# Reading a Nanobody Interface on Cystatin-B, Replacement by Replacement

The target is cystatin-B from Polypteridae, a member of a family known for inhibiting cysteine proteases. The binder is a nanobody, a single antibody domain that reaches its target mainly through three loops, CDR1, CDR2 and CDR3. The structures and the binding outcomes described here all come from computation, not from measurement.

Target sequence: MDEVCGGWTAVKPADDHVKAICNQAQHDVEKQEGKHYQEFLALKYRSQLVNGTNYLIEVQVAHNECLHLKIHQSLPCYGNQTKVTGVQKKKPSDELHVF

Starting nanobody: QVQLQESGGGLVQAGGSLRLSCAASGRIGIPHLMGWFRQAPGKEREFVTAILSDGRTTNYADSVKGRFTISRDNAKNTAYLQMNSLKPEDTAVYYCAGSGLSPDNPNRIDYYWGQGTQVTVSS

The two are predicted to dock like this:
Amino acid sequence: MDEVCGGWTAVKPADDHVKAICNQAQHDVEKQEGKHYQEFLALKYRSQLVNGTNYLIEVQVAHNECLHLKIHQSLPCYGNQTKVTGVQKKKPSDELHVF
Amino acid sequence: QVQLQESGGGLVQAGGSLRLSCAASGRIGIPHLMGWFRQAPGKEREFVTAILSDGRTTNYADSVKGRFTISRDNAKNTAYLQMNSLKPEDTAVYYCAGSGLSPDNPNRIDYYWGQGTQVTVSS
């Protein structure tokens, strides 16, 4: 099932590209959340190709504790910027919904 | 070193078609995103279309929807832009762009640009 809903892809396992995005974002997420994470493992994601690329990424931060991150990666013509645009605290049982 | 090379530009009459190609070469895997941007004289570079590495997730600028089609062949590491029903306002230098995982740093996303190919649409 490769159909998109609202321009978003289906959920996919994290790949090396998404893991790199997630690693780039960790410092900013920790700053926003006021917390230091020893574990920050991207598990799965959805993407939306807009003016740039939006990612929704499930990140494991502890046993039975996840974050859902929304990250915007700029188009090349606007510089190489990756911005954290949303963070939600979630459980692994929670579905990766668009927000 | 990664290079993007565009080809297929030229002069065409309004209503005509052109097909652009963008071949990626060098120390690069399959780029996560490949796309096309254009710049008309005296204007800023604008987004035209892009495609993700799945070969199916695309986006088009409103001005080209229904007329332009992007595709990619990951085995050849090449993206294609089929431009139909061309209009004089499509006249621009067309740039291929891509993004992908850095070969030198597994935590860095690199961006790449081609040198551009001129498309001129005469009325």

Residues are numbered sequentially along each chain, not by an antibody scheme.

In the starting model, CDR2 lies along a target strand. The binder's A50, L52 and N59 pack on the target's L49, N59 also hydrogen-bonds to the backbone of L49 and V50, and D54 forms a salt bridge with the target's K12. CDR3 reaches the target's helix, where I109 packs on H17 and A20, L101 on D16, and N107 hydrogen-bonds to N23. Y111, at the end of CDR3, meets the target's Q73, S74, P76 and N80. Binder framework residues F37, F47 and W113 cover the greasy loop formed by the target's L75, P76 and C77.

Each round below tests one or more replacements on the best design so far.

## Round 1: P31->I

This round replaces P31, in CDR1, with isoleucine. There is no real predicted change, and the best design so far stays as it is. P31 makes no steady contact with the target, and the model of the I31 variant is too uncertain to show any new one. A position that holds nothing probably has little to lose.

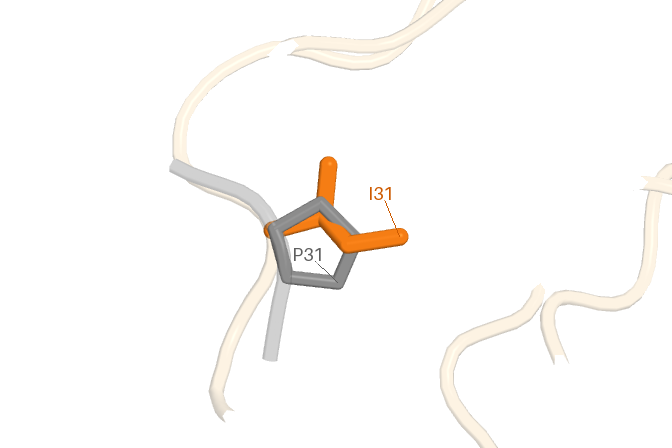
Close-up of P31->I, with the old side chain in gray and the new one in orange; no target residue (these would be blue) is close enough to be drawn. These views use one predicted model apiece and draw its polar contacts as dashes; the description keeps to bonds found in a majority of the models.

## Round 2: I51->T, G100->S and Y111->R

Three replacements come together, one in CDR2 and two in CDR3. The result is a predicted loss, so none is kept. I51 and G100 only graze the target's L49 and H17, but Y111 packs on Q73, P76 and N80 and hydrogen-bonds to Q73 and to the backbone of S74. The variant's placement is not reliable enough to say which of these contacts survive. Giving up Y111's aromatic ring for a charged chain may be costly, though the round cannot separate the three.

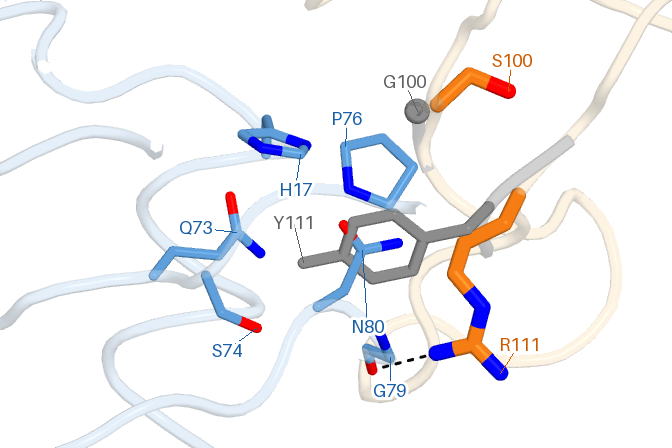
Close-up of Y111->R and G100->S, with the target's H17, Q73, S74, P76, G79 and N80.

## Round 3: T57->S and Y111->T

Here CDR2's T57 becomes serine, and Y111 is replaced again, this time with threonine. Together they bring a predicted gain, and both are carried forward. On paper the interface shrinks. T57 packs on the target's T9, while S57 makes only light contact with T9 and L49. T111 keeps the packing on P76 and hydrogen-bonds to N80, but the tyrosine's links to Q73 and S74 are gone. The contacts do not explain the gain, and the pair cannot be split.

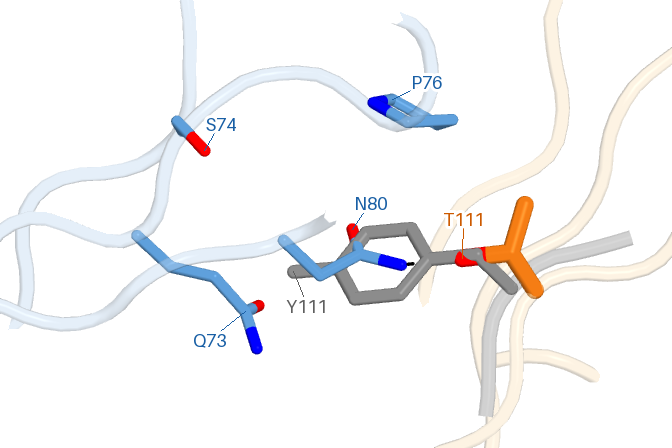
Close-up of Y111->T, with the target's Q73, S74, P76 and N80.

## Round 4: N107->F

N107, in CDR3, gives way to phenylalanine. Predicted binding hardly moves, and the replacement is not adopted. N107 hydrogen-bonds to the target's N23, and its backbone does the same with Q24. F107 packs on N23 instead. A polar link is exchanged for contact by a larger, greasy ring, and the two probably come out about even.

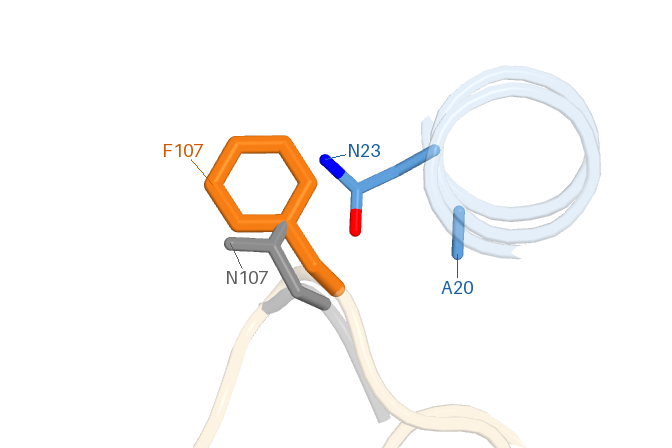
Close-up of N107->F, with the target's A20 and N23.

## Round 5: S57->Y, R108->L and T111->L

CDR2's S57 becomes tyrosine, while R108 and T111 in CDR3 both become leucine. The outcome is a large predicted loss, and the best design so far is unchanged. S57 and R108 touch the target only lightly, at T9 and L49 and at Q24. T111 does more, packing on P76 and hydrogen-bonding to N80. Leucine cannot make a side-chain hydrogen bond, which may be part of the cost. With no dependable pose for the variant, the loss cannot be divided among the three.

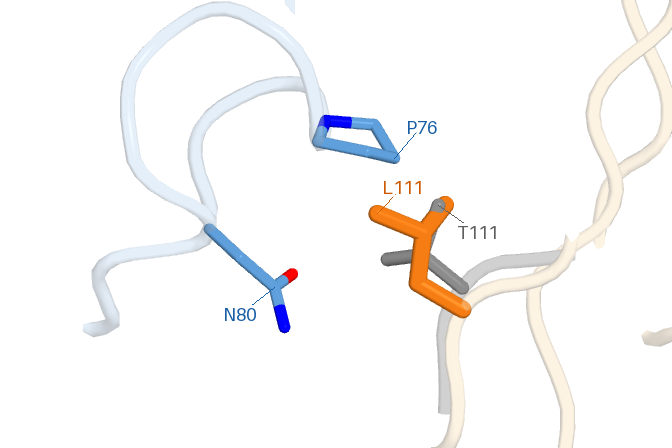
Close-up of T111->L, with the target's P76 and N80.

## Round 6: R56->E, S102->N and N107->F

N107->F returns, now joined by R56->E in CDR2 and S102->N in CDR3. This trio gives a predicted gain, and all three are carried forward. R56 forms a salt bridge with the target's E3, which E56 gives up without gaining a steady contact. Position 102 has none before or after. F107 packs on N23, and its backbone keeps the hydrogen bond to Q24. Since N107->F alone changes little in round 4, the gain seems to need at least one of its partners, but the contacts do not show which or why.

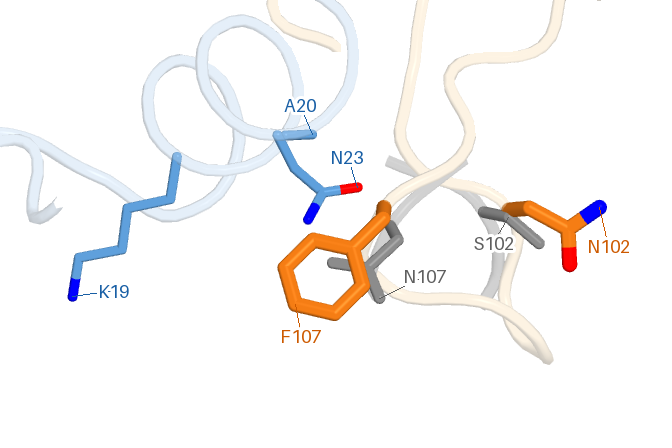
Close-up of N107->F and S102->N, with the target's K19, A20 and N23.

## Round 7: L52->P and D54->T

Both replacements fall in CDR2. They produce a large predicted loss, and neither is kept. L52 packs on the target's L49, and D54 forms the salt bridge with K12. Threonine has no charge to pair with the lysine, so losing that bridge is a likely part of the damage. The variant's pose is unreliable, and the two effects cannot be told apart.

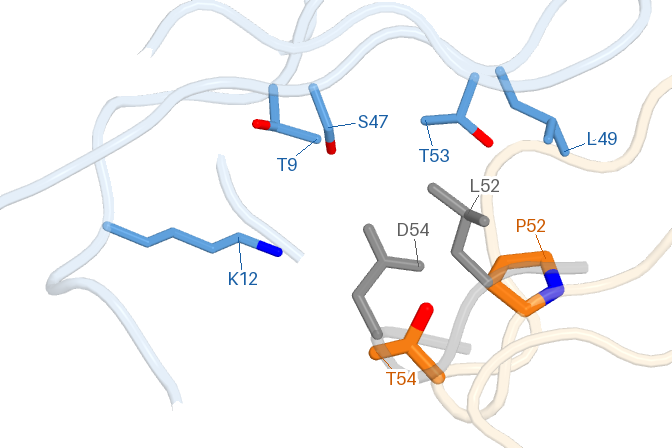
Close-up of L52->P and D54->T, with the target's T9, K12, S47, L49 and T53.

## Round 8: D110->Y

In CDR3, tyrosine takes the place of D110. This single replacement causes a large predicted loss and is dropped. D110 does no more than brush the target's N80, so lost contact is a poor explanation. Tyrosine is much bulkier and uncharged, and it may not fit where the aspartate sits. The model offers no trustworthy pose to check that idea.

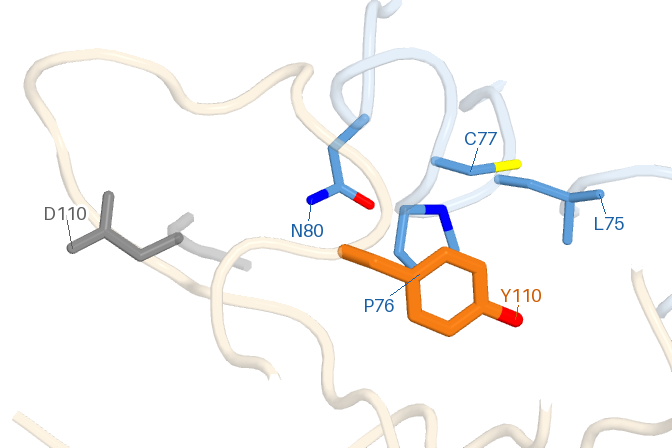
Close-up of D110->Y, with the variant laid onto the earlier design's pose and the target's L75, P76, C77 and N80.

## Round 9: L52->I

L52 is replaced alone this time, by isoleucine. Even this modest swap is a predicted loss, and leucine stays. Both side chains pack on the target's L49, so the listed contacts show no difference. The two are equally greasy and similar in size but branch differently, which suggests that shape matters here as well as greasiness.

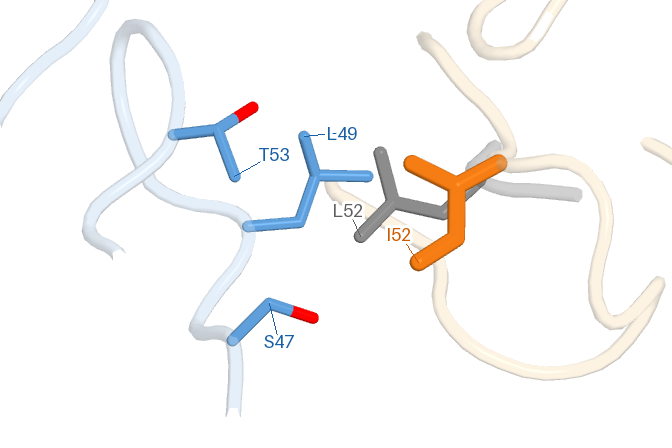
Close-up of L52->I, with the target's S47, L49 and T53.

## Round 10: T58->F

CDR2's T58 becomes phenylalanine. The prediction stays about level, and the best design so far keeps its threonine. T58 lightly touches the target's L49. F58 finds more to do, packing on E3 and C5, with a backbone-to-backbone hydrogen bond to G6. These added contacts bring no predicted benefit, and the model does not show what offsets them.

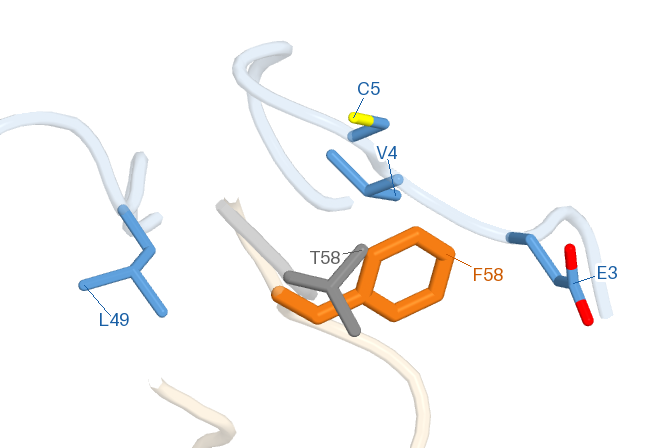
Close-up of T58->F, with the target's E3, V4, C5 and L49.

## Round 11: S99->Q

S99, early in CDR3, is exchanged for glutamine. A predicted gain follows, and Q99 is carried forward. S99 hydrogen-bonds to the target's N80. Q99 keeps that bond, adds one to the backbone of S74, and packs on P76. Nearby, a backbone hydrogen bond to Q24 passes from F107 to I109. The likely reason for the gain is that glutamine is longer than serine yet still polar, so it can reach more of this loop.

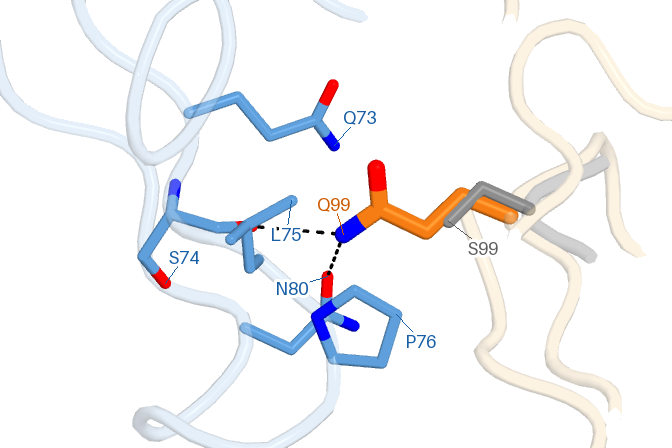
Close-up of S99->Q, with the target's Q73, S74, L75, P76 and N80.

## Round 12: T111->D

Position 111 changes once more, from threonine to aspartate. This too is a predicted gain, and D111 joins the best design so far. T111 packs on the target's P76 and hydrogen-bonds to N80, while D111 keeps only the packing. Elsewhere I109 starts to pack on Q24, and Q99 stops packing on P76. This mixed exchange does not account for the gain.

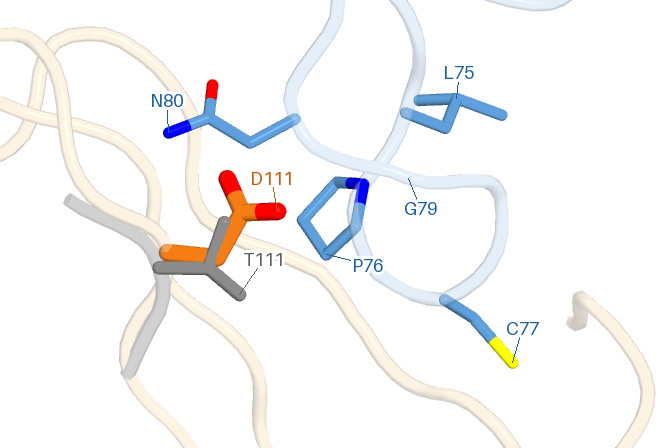
Close-up of T111->D, with the target's L75, P76, C77, G79 and N80.

## Round 13: G100->A

G100, in CDR3, becomes alanine, one of the smallest replacements possible. It still brings a predicted loss, and glycine stays. G100 only skims the target's H17, and A100 has no steady contact. The neighbors shift, however: Q99 trades its packing on Q73 for packing on P76, and I109 no longer packs on Q24. Even a little extra bulk here may disturb the residues around it.

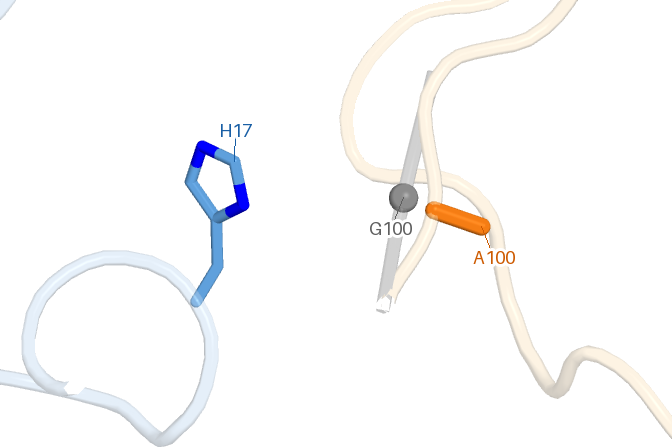
Close-up of G100->A, with the target's H17.

## Round 14: S57->Q and R108->H

One replacement is in CDR2 and the other in CDR3. As a pair they give a predicted loss and are set aside. Yet the contacts grow. S57 barely meets the target, whereas Q57 packs on T9 and hydrogen-bonds to the backbone of L49. R108 has only light contacts, whereas H108 hydrogen-bonds to Q24. Nothing in these contacts explains the loss, and neither replacement can be singled out.

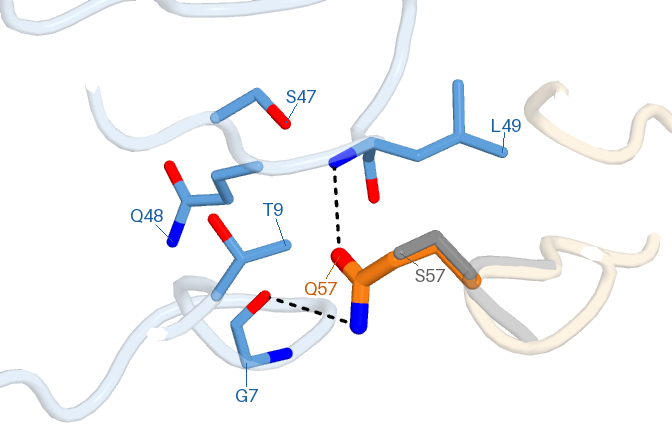
Close-up of S57->Q, with the target's G7, T9, S47, Q48 and L49.

## Round 15: S57->I

Isoleucine now replaces S57 on its own. The change is a large predicted loss, and serine remains. Position 57 itself goes from one light touch to another, but its surroundings suffer. N59 loses its packing on the target's L49 and its hydrogen bond to the backbone of V50, and H32 no longer packs on Y55. T58 gains packing on L49. A bulkier, greasy side chain at 57 probably disturbs these neighbors.

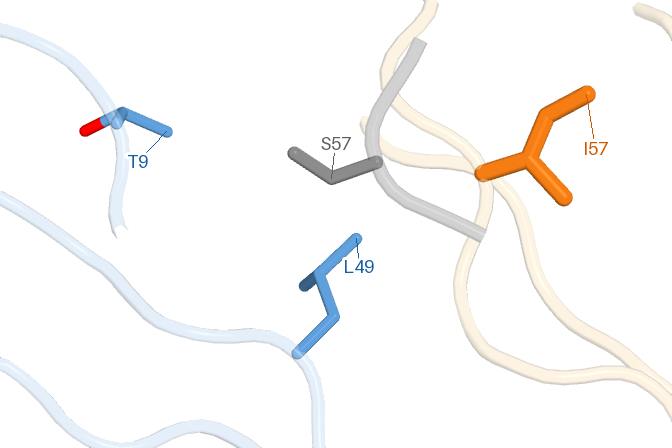
Close-up of S57->I, with the target's T9 and L49.

## Round 16: P106->Y

P106, in CDR3, is replaced by tyrosine. The prediction barely responds, and the best design so far stands. P106 lightly touches the target's D16 and A20, and Y106 touches only A20, just as lightly. The large ring appears to find no real partner here.

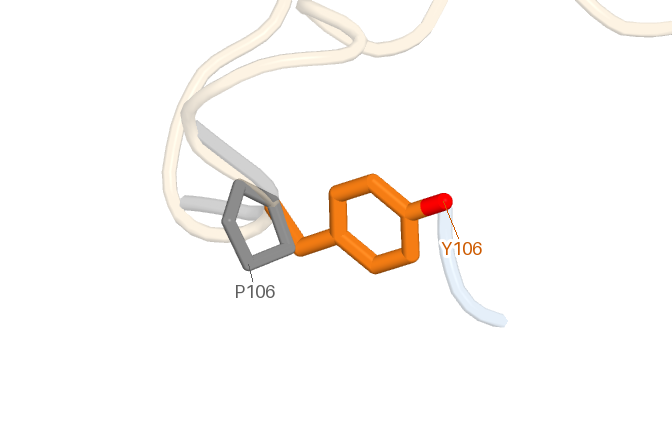
Close-up of P106->Y; no target residue is close enough to be drawn.

## The Final Design

The overall best is the design reached in round 12. It differs from the start by R56->E, T57->S, S99->Q, S102->N, N107->F and Y111->D, and it shows a large predicted gain over it.

Final nanobody: QVQLQESGGGLVQAGGSLRLSCAASGRIGIPHLMGWFRQAPGKEREFVTAILSDGESTNYADSVKGRFTISRDNAKNTAYLQMNSLKPEDTAVYYCAGQGLNPDNPFRIDDYWGQGTQVTVSS

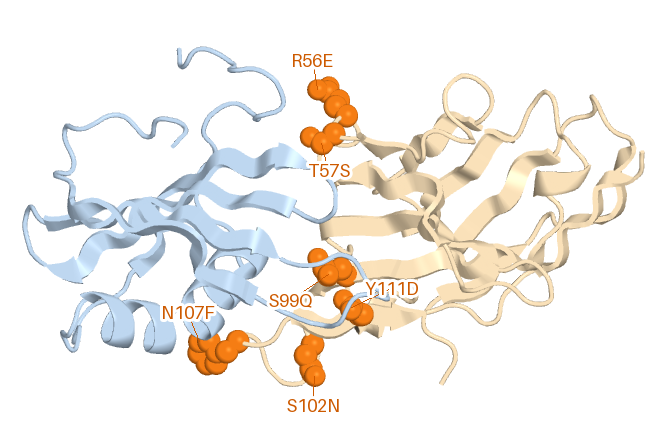
The whole final complex, with the target in pale blue, the binder in pale orange, and the side chains that differ from the start as orange spheres.

## What This Target Wants from a Binder

The predictions favor a greasy side chain facing the target's L49, and at binder position 52 leucine does better than isoleucine. Nearby, D54 pairs its negative charge with K12. Replacing it is tested only alongside L52->P, so its own worth is likely but unproven. N59 holds the same strand through L49 and V50.

Position 57 favors something small. Serine stays, while isoleucine alone is strongly disfavored, and tyrosine and glutamine fare badly in company. Glycine at 100 also looks best left alone, since alanine costs predicted binding and serine appears in a losing group.

Against the target's Q73, S74, P76 and N80, a longer polar side chain suits position 99, as glutamine shows. At 111, aspartate does better than threonine, while arginine and leucine appear only in losing groups. D110 should not become tyrosine. On the helix, I109 packs on H17, A20, I21 and Q24, and F107 packs on N23, although phenylalanine shows no benefit by itself. F37, F47 and W113 cover L75, P76 and C77. They and I109 are never replaced, so their importance is inferred from contacts alone.

The broader lesson is that more contacts do not guarantee a better prediction. Small, well-fitted changes beside the main contacts can matter as much as the contacts themselves.